Q: The target is an HPt domain-containing protein from Oceanospirillales.

Target sequence: MLNMEMLRDFFGDEGEIREVLAQFVETTDSDIQQLEQAIEERDIGQIAELAHRIKGASQVIGAADLVRAVGELEADARTHDDHCFDELYAALAETYRHVSEEIQSL

Starting minibinder sequence: PSIREELLEIAKQGIYNEDGMEDLMEILKEFLKKANDDDDDDDEEIKKLKKEVFLFLIQGRPPP

Here is the predicted structure of the unmutated complex.
Amino acid sequence: MLNMEMLRDFFGDEGEIREVLAQFVETTDSDIQQLEQAIEERDIGQIAELAHRIKGASQVIGAADLVRAVGELEADARTHDDHCFDELYAALAETYRHVSEEIQSL
Amino acid sequence: PSIREELLEIAKQGIYNEDGMEDLMEILKEFLKKANDDDDDDDEEIKKLKKEVFLFLIQGRPPP
Repeated sequence: MLNMEMLRDFFGDEGEIREVLAQFVETTDSDIQQLEQAIEERDIGQIAELAHRIKGASQVIGAADLVRAVGELEADARTHDDHCFDELYAALAETYRHVSEEIQSL
Repeated sequence: PSIREELLEIAKQGIYNEDGMEDLMEILKEFLKKANDDDDDDDEEIKKLKKEVFLFLIQGRPPP
């Protein structure tokens, strides 16, 4: 899930990697919670903003599965067709849970 | 402009270019590698800059 090879190549220090991943989790926990609220409120603009934010953070840490899952949600929010927010959010939340567990095992 | 200011400007441009995040990470790697190669005695400063840019991208990224 995580691209540890990229992170080690960029930082070269396991302590720095753990610190930045801890910050990623803290920030993304908050963003995902806000995303769930925005979906409940049907605030499509906020959904798109939060999804884009999570996508960018996921790209930075090299979490390709997260990038894909949240990218699908962002793309859905930016269309004016039928929305699949509940399904896409569930897939994103499951993927994020898995990434969070991987970070905790470091 | 300092290395720090130039690095943060590169990161800001990447945030506004939605399709360029993967390219952004490569550009940042190349820039930091060049800066480190040119100034071997500043390894601690480069480490600090790497961390600052990474945290900026995770935390300070503006919504679209």

A: All structures and outcomes here are computed, not measured, with each change judged by how a predicted interface scores.

Q: The first step makes I15L and F54N in the binder. I15 has no steady contact, while F54 packs against target L7, F10, F11, V20, V60 and I61. What happens?

A: Predicted binding is greatly reduced, and the starting design remains the reference, the best so far. The variant has no reliable placement on the target. Small, polar asparagine probably suits that hydrophobic patch poorly, though I15L may contribute.

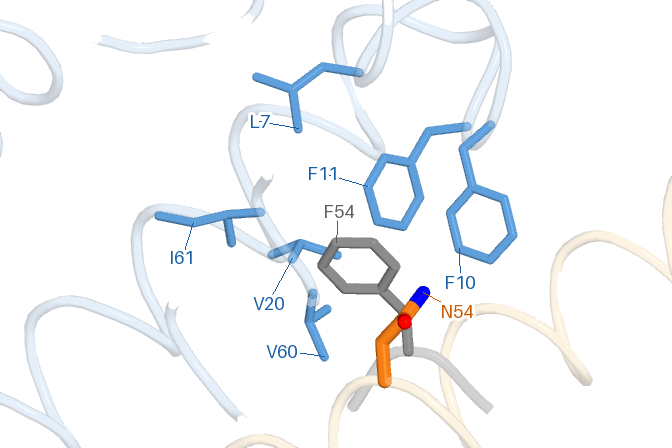
F54N beside target L7, F10, F11, V20, V60 and I61, with the old side chain gray, the new one orange and target residues blue. Here and below, any dashes link polar atoms that lie close in one sampled model; only those that persist from model to model count as bonds in the text.

Q: What about K51Q with F54L? Binder K51 forms a salt bridge with target E19, and F54 sits on that hydrophobic patch.

A: The pair is inferior by the score and is dropped. Again the binding position is uncertain. Glutamine has no charge to pair with the glutamate, and leucine offers less surface than a phenyl ring, so either could be responsible.

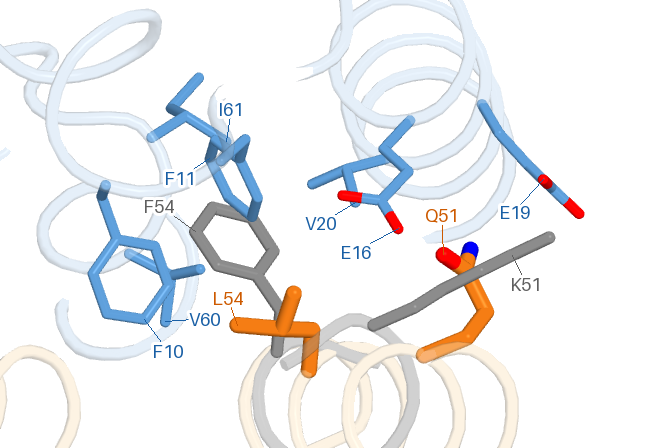
F54L and K51Q with target F10, F11, E16, E19, V20, V60 and I61.

Q: Binder L32 rests on target F10, and binder L57 on target V60. How do L32N and L57F fare?

A: This variant is predicted to bind more weakly, so the reference stands. No convincing complex emerges. Asparagine puts a polar group by an aromatic ring, and phenylalanine may crowd the space at 57, but their effects cannot be separated.

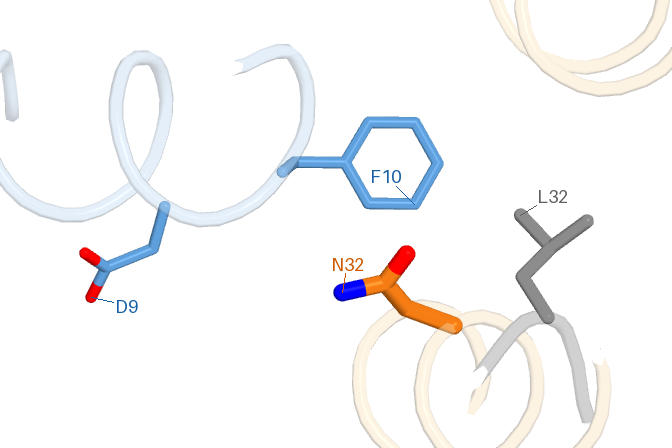
L32N near target D9 and F10.

Q: Next come K29A and Q59T. Binder K29 lies against target F10, and binder Q59 hydrogen-bonds to target Q23.

A: Predicted binding is improved, and this becomes the reference. A29 still packs on target F10, while T59 only grazes target T27 and R53. The binder's tail also loses contacts: R61 with target G56, P63 with E49, and P64 with H52. These changes do not explain the gain, though alanine might supply the nonpolar contact without a flexible, charged chain.

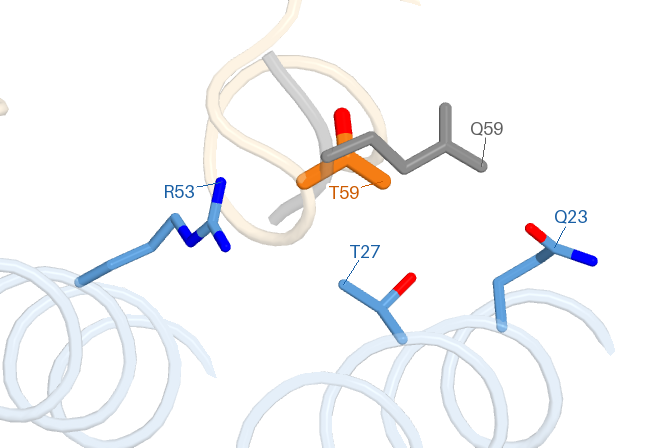
Q59T with target Q23, T27 and R53.

Q: And K51R with V53E? Binder K51 pairs with target E19, and binder V53 just brushes target F10.

A: They are predicted to be very harmful together and are not kept. The binder has no dependable pose. Arginine preserves the positive charge, so suspicion falls more on a glutamate beside the hydrophobic patch, but neither is tested alone.

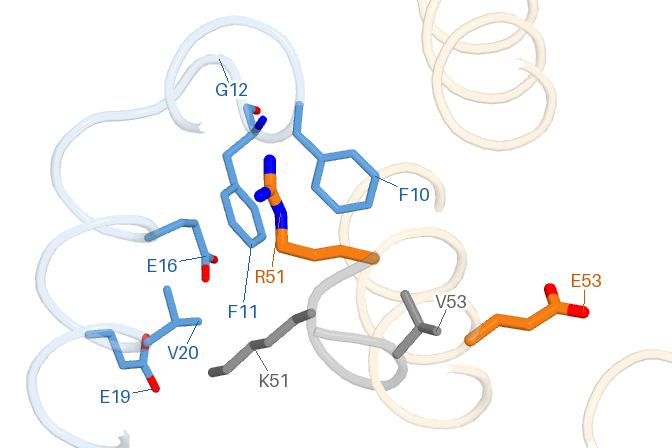
K51R and V53E, with the variant laid onto the earlier design's pose, near target F10, F11, G12, E16, E19 and V20.

Q: Binder M25, in the second helix, packs on target F10. What does M25V do?

A: It is superior by the score and joins the reference. V25 keeps the contact with target F10 and adds target V60. A compact, branched side chain probably fits between these hydrophobic residues better than long, flexible methionine.

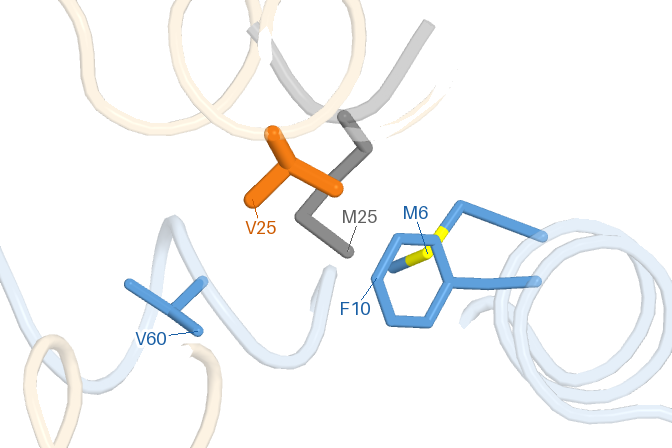
M25V with target M6, F10 and V60.

Q: Now V25I and K50A. Binder V25 touches target F10 and V60. Binder K50 packs on target F10 and F11 and hydrogen-bonds to the F10 backbone.

A: The design is predicted to bind much more weakly, and both substitutions are discarded. I25 adds target Q59 and binder L32 picks up target F10, but A50 makes no steady contact. Binder M21 loses target V60, and binder F54 loses target L7 and V20. Removing lysine's packing and hydrogen bond is a plausible cause, and the larger residue at 25 may also shift the fit.

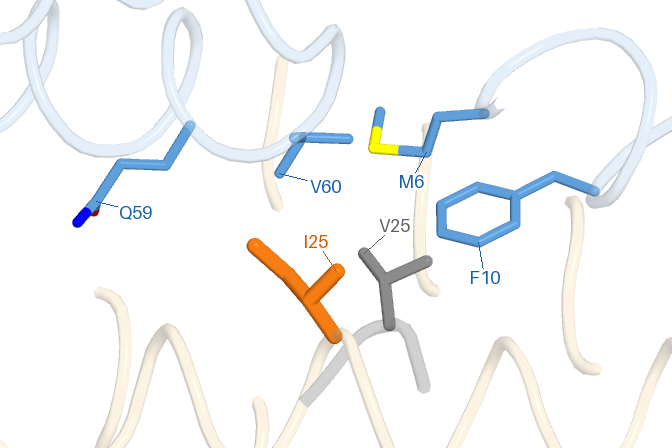
V25I with target M6, F10, Q59 and V60.

Q: G20N and R61V alter binder loop residues that have no steady target contact in the reference. What is the result?

A: The pair is predicted to be helpful and is carried forward. N20 lightly touches target Q59, V61 makes no steady contact, and binder M21 gains a backbone hydrogen bond to target Q59. Replacing flexible glycine may settle the loop before M21, although the credit belongs to the pair.

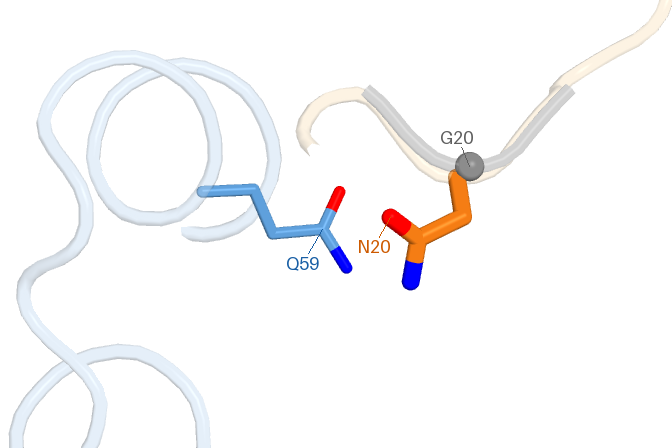
G20N beside target Q59.

Q: What of P64Q? The binder's terminal proline has no lasting contact at this point.

A: Predicted binding is essentially unchanged, and the reference keeps proline. Q64 makes no steady contact either, so this end of the chain seems to matter little.

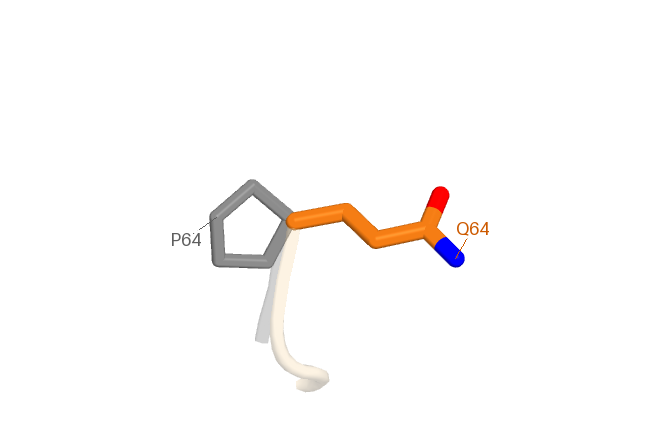
P64Q, with no target residue close enough to be drawn.

Q: Consider K47Y and F54I. Binder K47 currently has no steady partner, while F54 packs on target M6, L7, F10, F11, V20 and V60.

A: The variant is far inferior by the score and is set aside. Y47 skims target F11. I54 no longer reaches target M6 or L7, and binder I58 loses target V20 and I61. Isoleucine is hydrophobic but probably too short to stand in for the ring, though Y47 could share the blame.

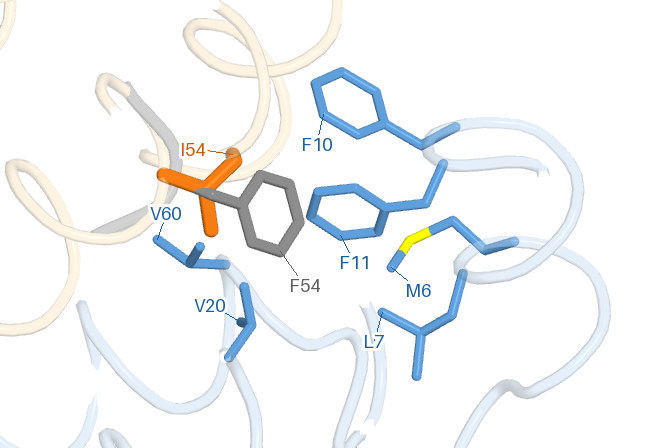
F54I with target M6, L7, F10, F11, V20 and V60.

Q: How about F54Y with L55I? Binder F54 has those same partners, and binder L55 packs on target V20 and Q23.

A: Together they are predicted to be harmless, without enough benefit to replace the reference. Y54 keeps the ring's contacts except target M6 and hydrogen-bonds to the backbone of target V60. I55 retains target Q23, but both it and binder I58 lose target V20. The patch appears to accept another aromatic ring, with the new bond perhaps offsetting lost packing.

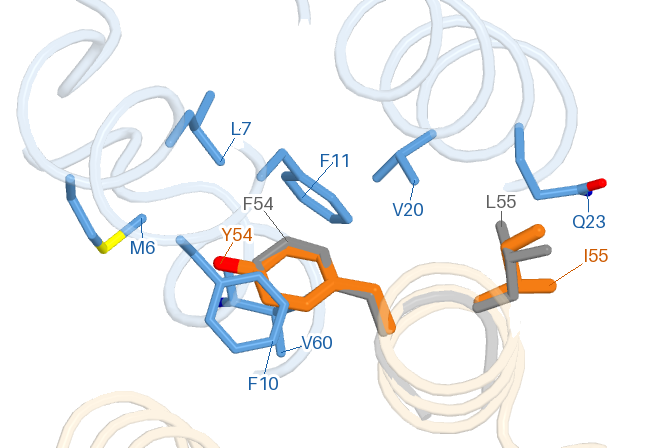
F54Y and L55I with target M6, L7, F10, F11, V20, Q23 and V60.

Q: And K47Q with F54Q, again changing the binder's unengaged lysine and the ring on the hydrophobic patch?

A: Predicted binding is sharply reduced, so neither is retained. The binder cannot be placed with confidence. As with asparagine, a polar amide at 54 is the likelier culprit, since burying it costs hydration that nonpolar neighbors cannot repay.

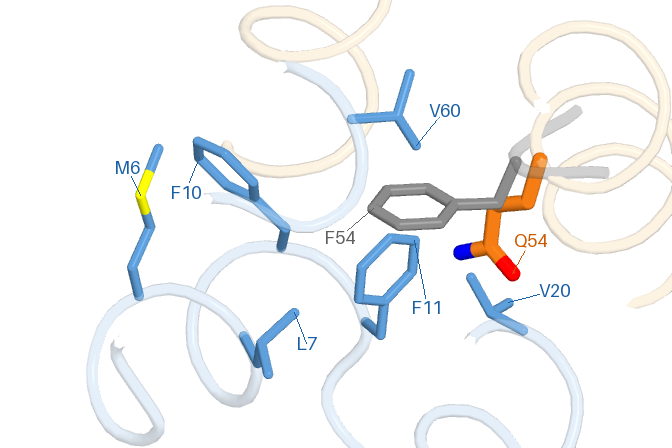
F54Q with target M6, L7, F10, F11, V20 and V60.

Q: Binder E18 makes glancing contact with target H52, and binder L55 lies on target V20 and Q23. What do E18H and L55F give?

A: The score is about level, and the reference stays. H18 and F55 keep their predecessors' contacts. Binder I58 trades target V20 and I61 for Q23 and T27, and binder T59 gains a backbone hydrogen bond to target R53. The interface seems able to absorb a larger hydrophobic residue at 55 by adjusting nearby.

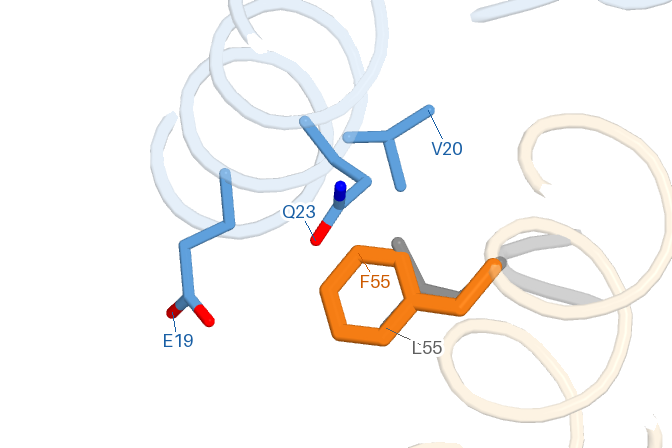
L55F with target E19, V20 and Q23.

Q: In the reference, binder T59 packs on target Q23. What happens with T59N?

A: It is predicted to bind more weakly, so threonine remains. N59 hydrogen-bonds to target T27 and makes a backbone hydrogen bond to target R53, but no longer packs on Q23. Threonine's methyl-bearing side chain may be worth more here than hydrogen bonds that must compete with water.

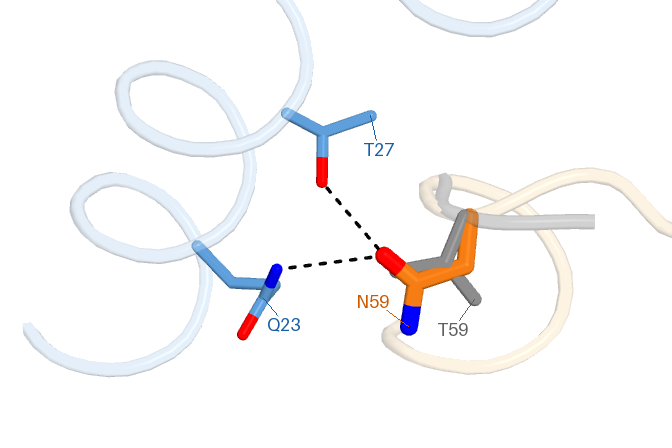
T59N with target Q23 and T27.

Q: Take R4A with F54L. Binder R4 has no steady target contact, and F54 spans the patch from target M6 to V60.

A: This pair is predicted to be strongly harmful and is dropped. A4 stays out of contact. L54 holds only target F10, F11 and V60, and binder I58 loses target V20 and I61. Leucine probably underfills the site, as isoleucine seems to, although R4A could affect the binder's fold.

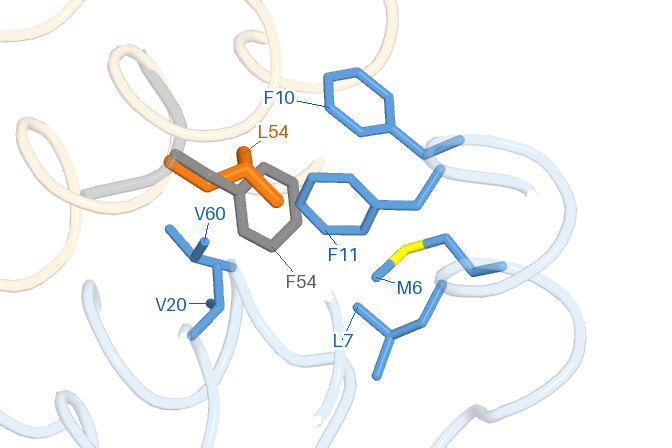
F54L with target M6, L7, F10, F11, V20 and V60.

Q: What does V25I do alone? Binder V25 now packs on target V60.

A: Predicted binding is reduced, and valine is kept. I25 contacts target M6 and F10 instead. Binder M21 loses target G56 and its backbone hydrogen bond to target Q59, and binder E22 also loses Q59. The extra carbon probably nudges the second helix out of place, which fits valine also outscoring the larger methionine.

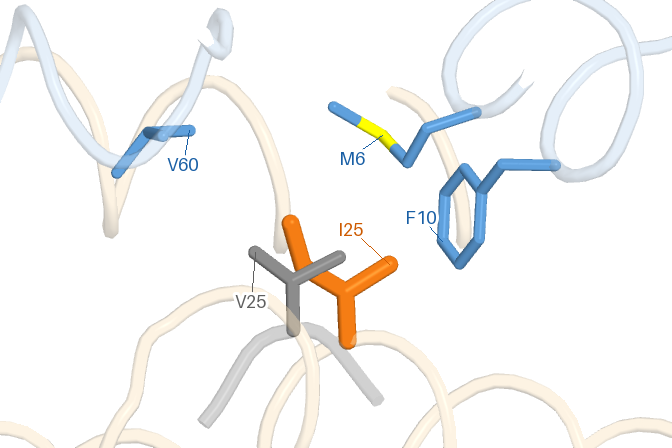
V25I with target M6, F10 and V60.

Q: Binder M21 packs on target G56, Q59 and V60, with that backbone hydrogen bond to Q59. How does M21L compare?

A: It is inferior by the score, leaving the reference as it is. L21 packs on the same residues but lacks the hydrogen bond. Unbranched methionine may lie against the target helix in a way that lets the backbone approach more closely.

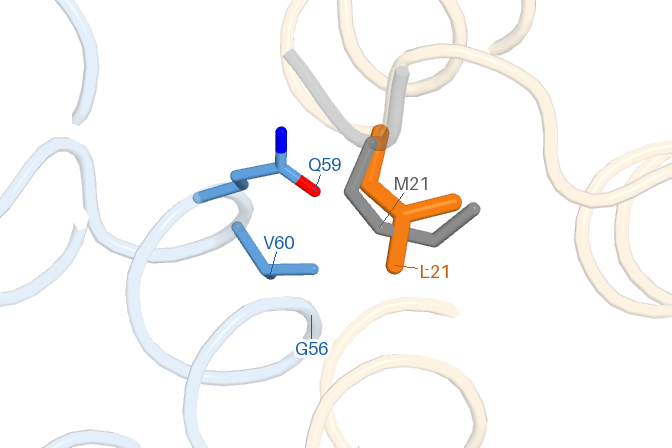
M21L with target G56, Q59 and V60.

Q: Which design is best overall?

A: The one carrying G20N, M25V, K29A, Q59T and R61V. It is far superior to the start by the score, and its interface is predicted with confidence.

Final sequence: PSIREELLEIAKQGIYNEDNMEDLVEILAEFLKKANDDDDDDDEEIKKLKKEVFLFLITGVPPP

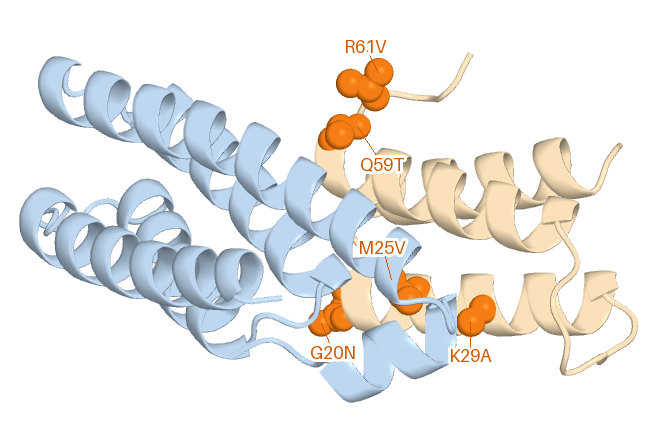
The whole final complex, with the target pale blue, the binder pale orange and side chains that differ from the start as orange spheres.

Q: What does this target want from a binder?

A: The predictions favor an aromatic ring at binder position 54, against target M6, L7, F10, F11, V20 and V60. Phenylalanine serves, and tyrosine appears tolerated. Every variant with an aliphatic or amide side chain there scores lower, though each carries another substitution. Hydrophobic binder L55, L57 and I58 extend this core across target V20, F24, V60 and I61, with some latitude at 55.

From the binder's second helix, they favor methionine at 21 against target G56, Q59 and V60, and compact valine at 25 against V60. Alanine suffices at 29 beside target F10. At the rim, the best design keeps lysine at 50 for the target F10 backbone, lysine at 51 for target E19, and threonine at 59 against target Q23.

The predictions argue against leucine at 21, anything bulkier at 25 and asparagine at 59. Less certainly, since the evidence comes from paired substitutions, they discourage removing either rim lysine or placing polar or charged groups beside target F10, as at binder positions 32 and 53.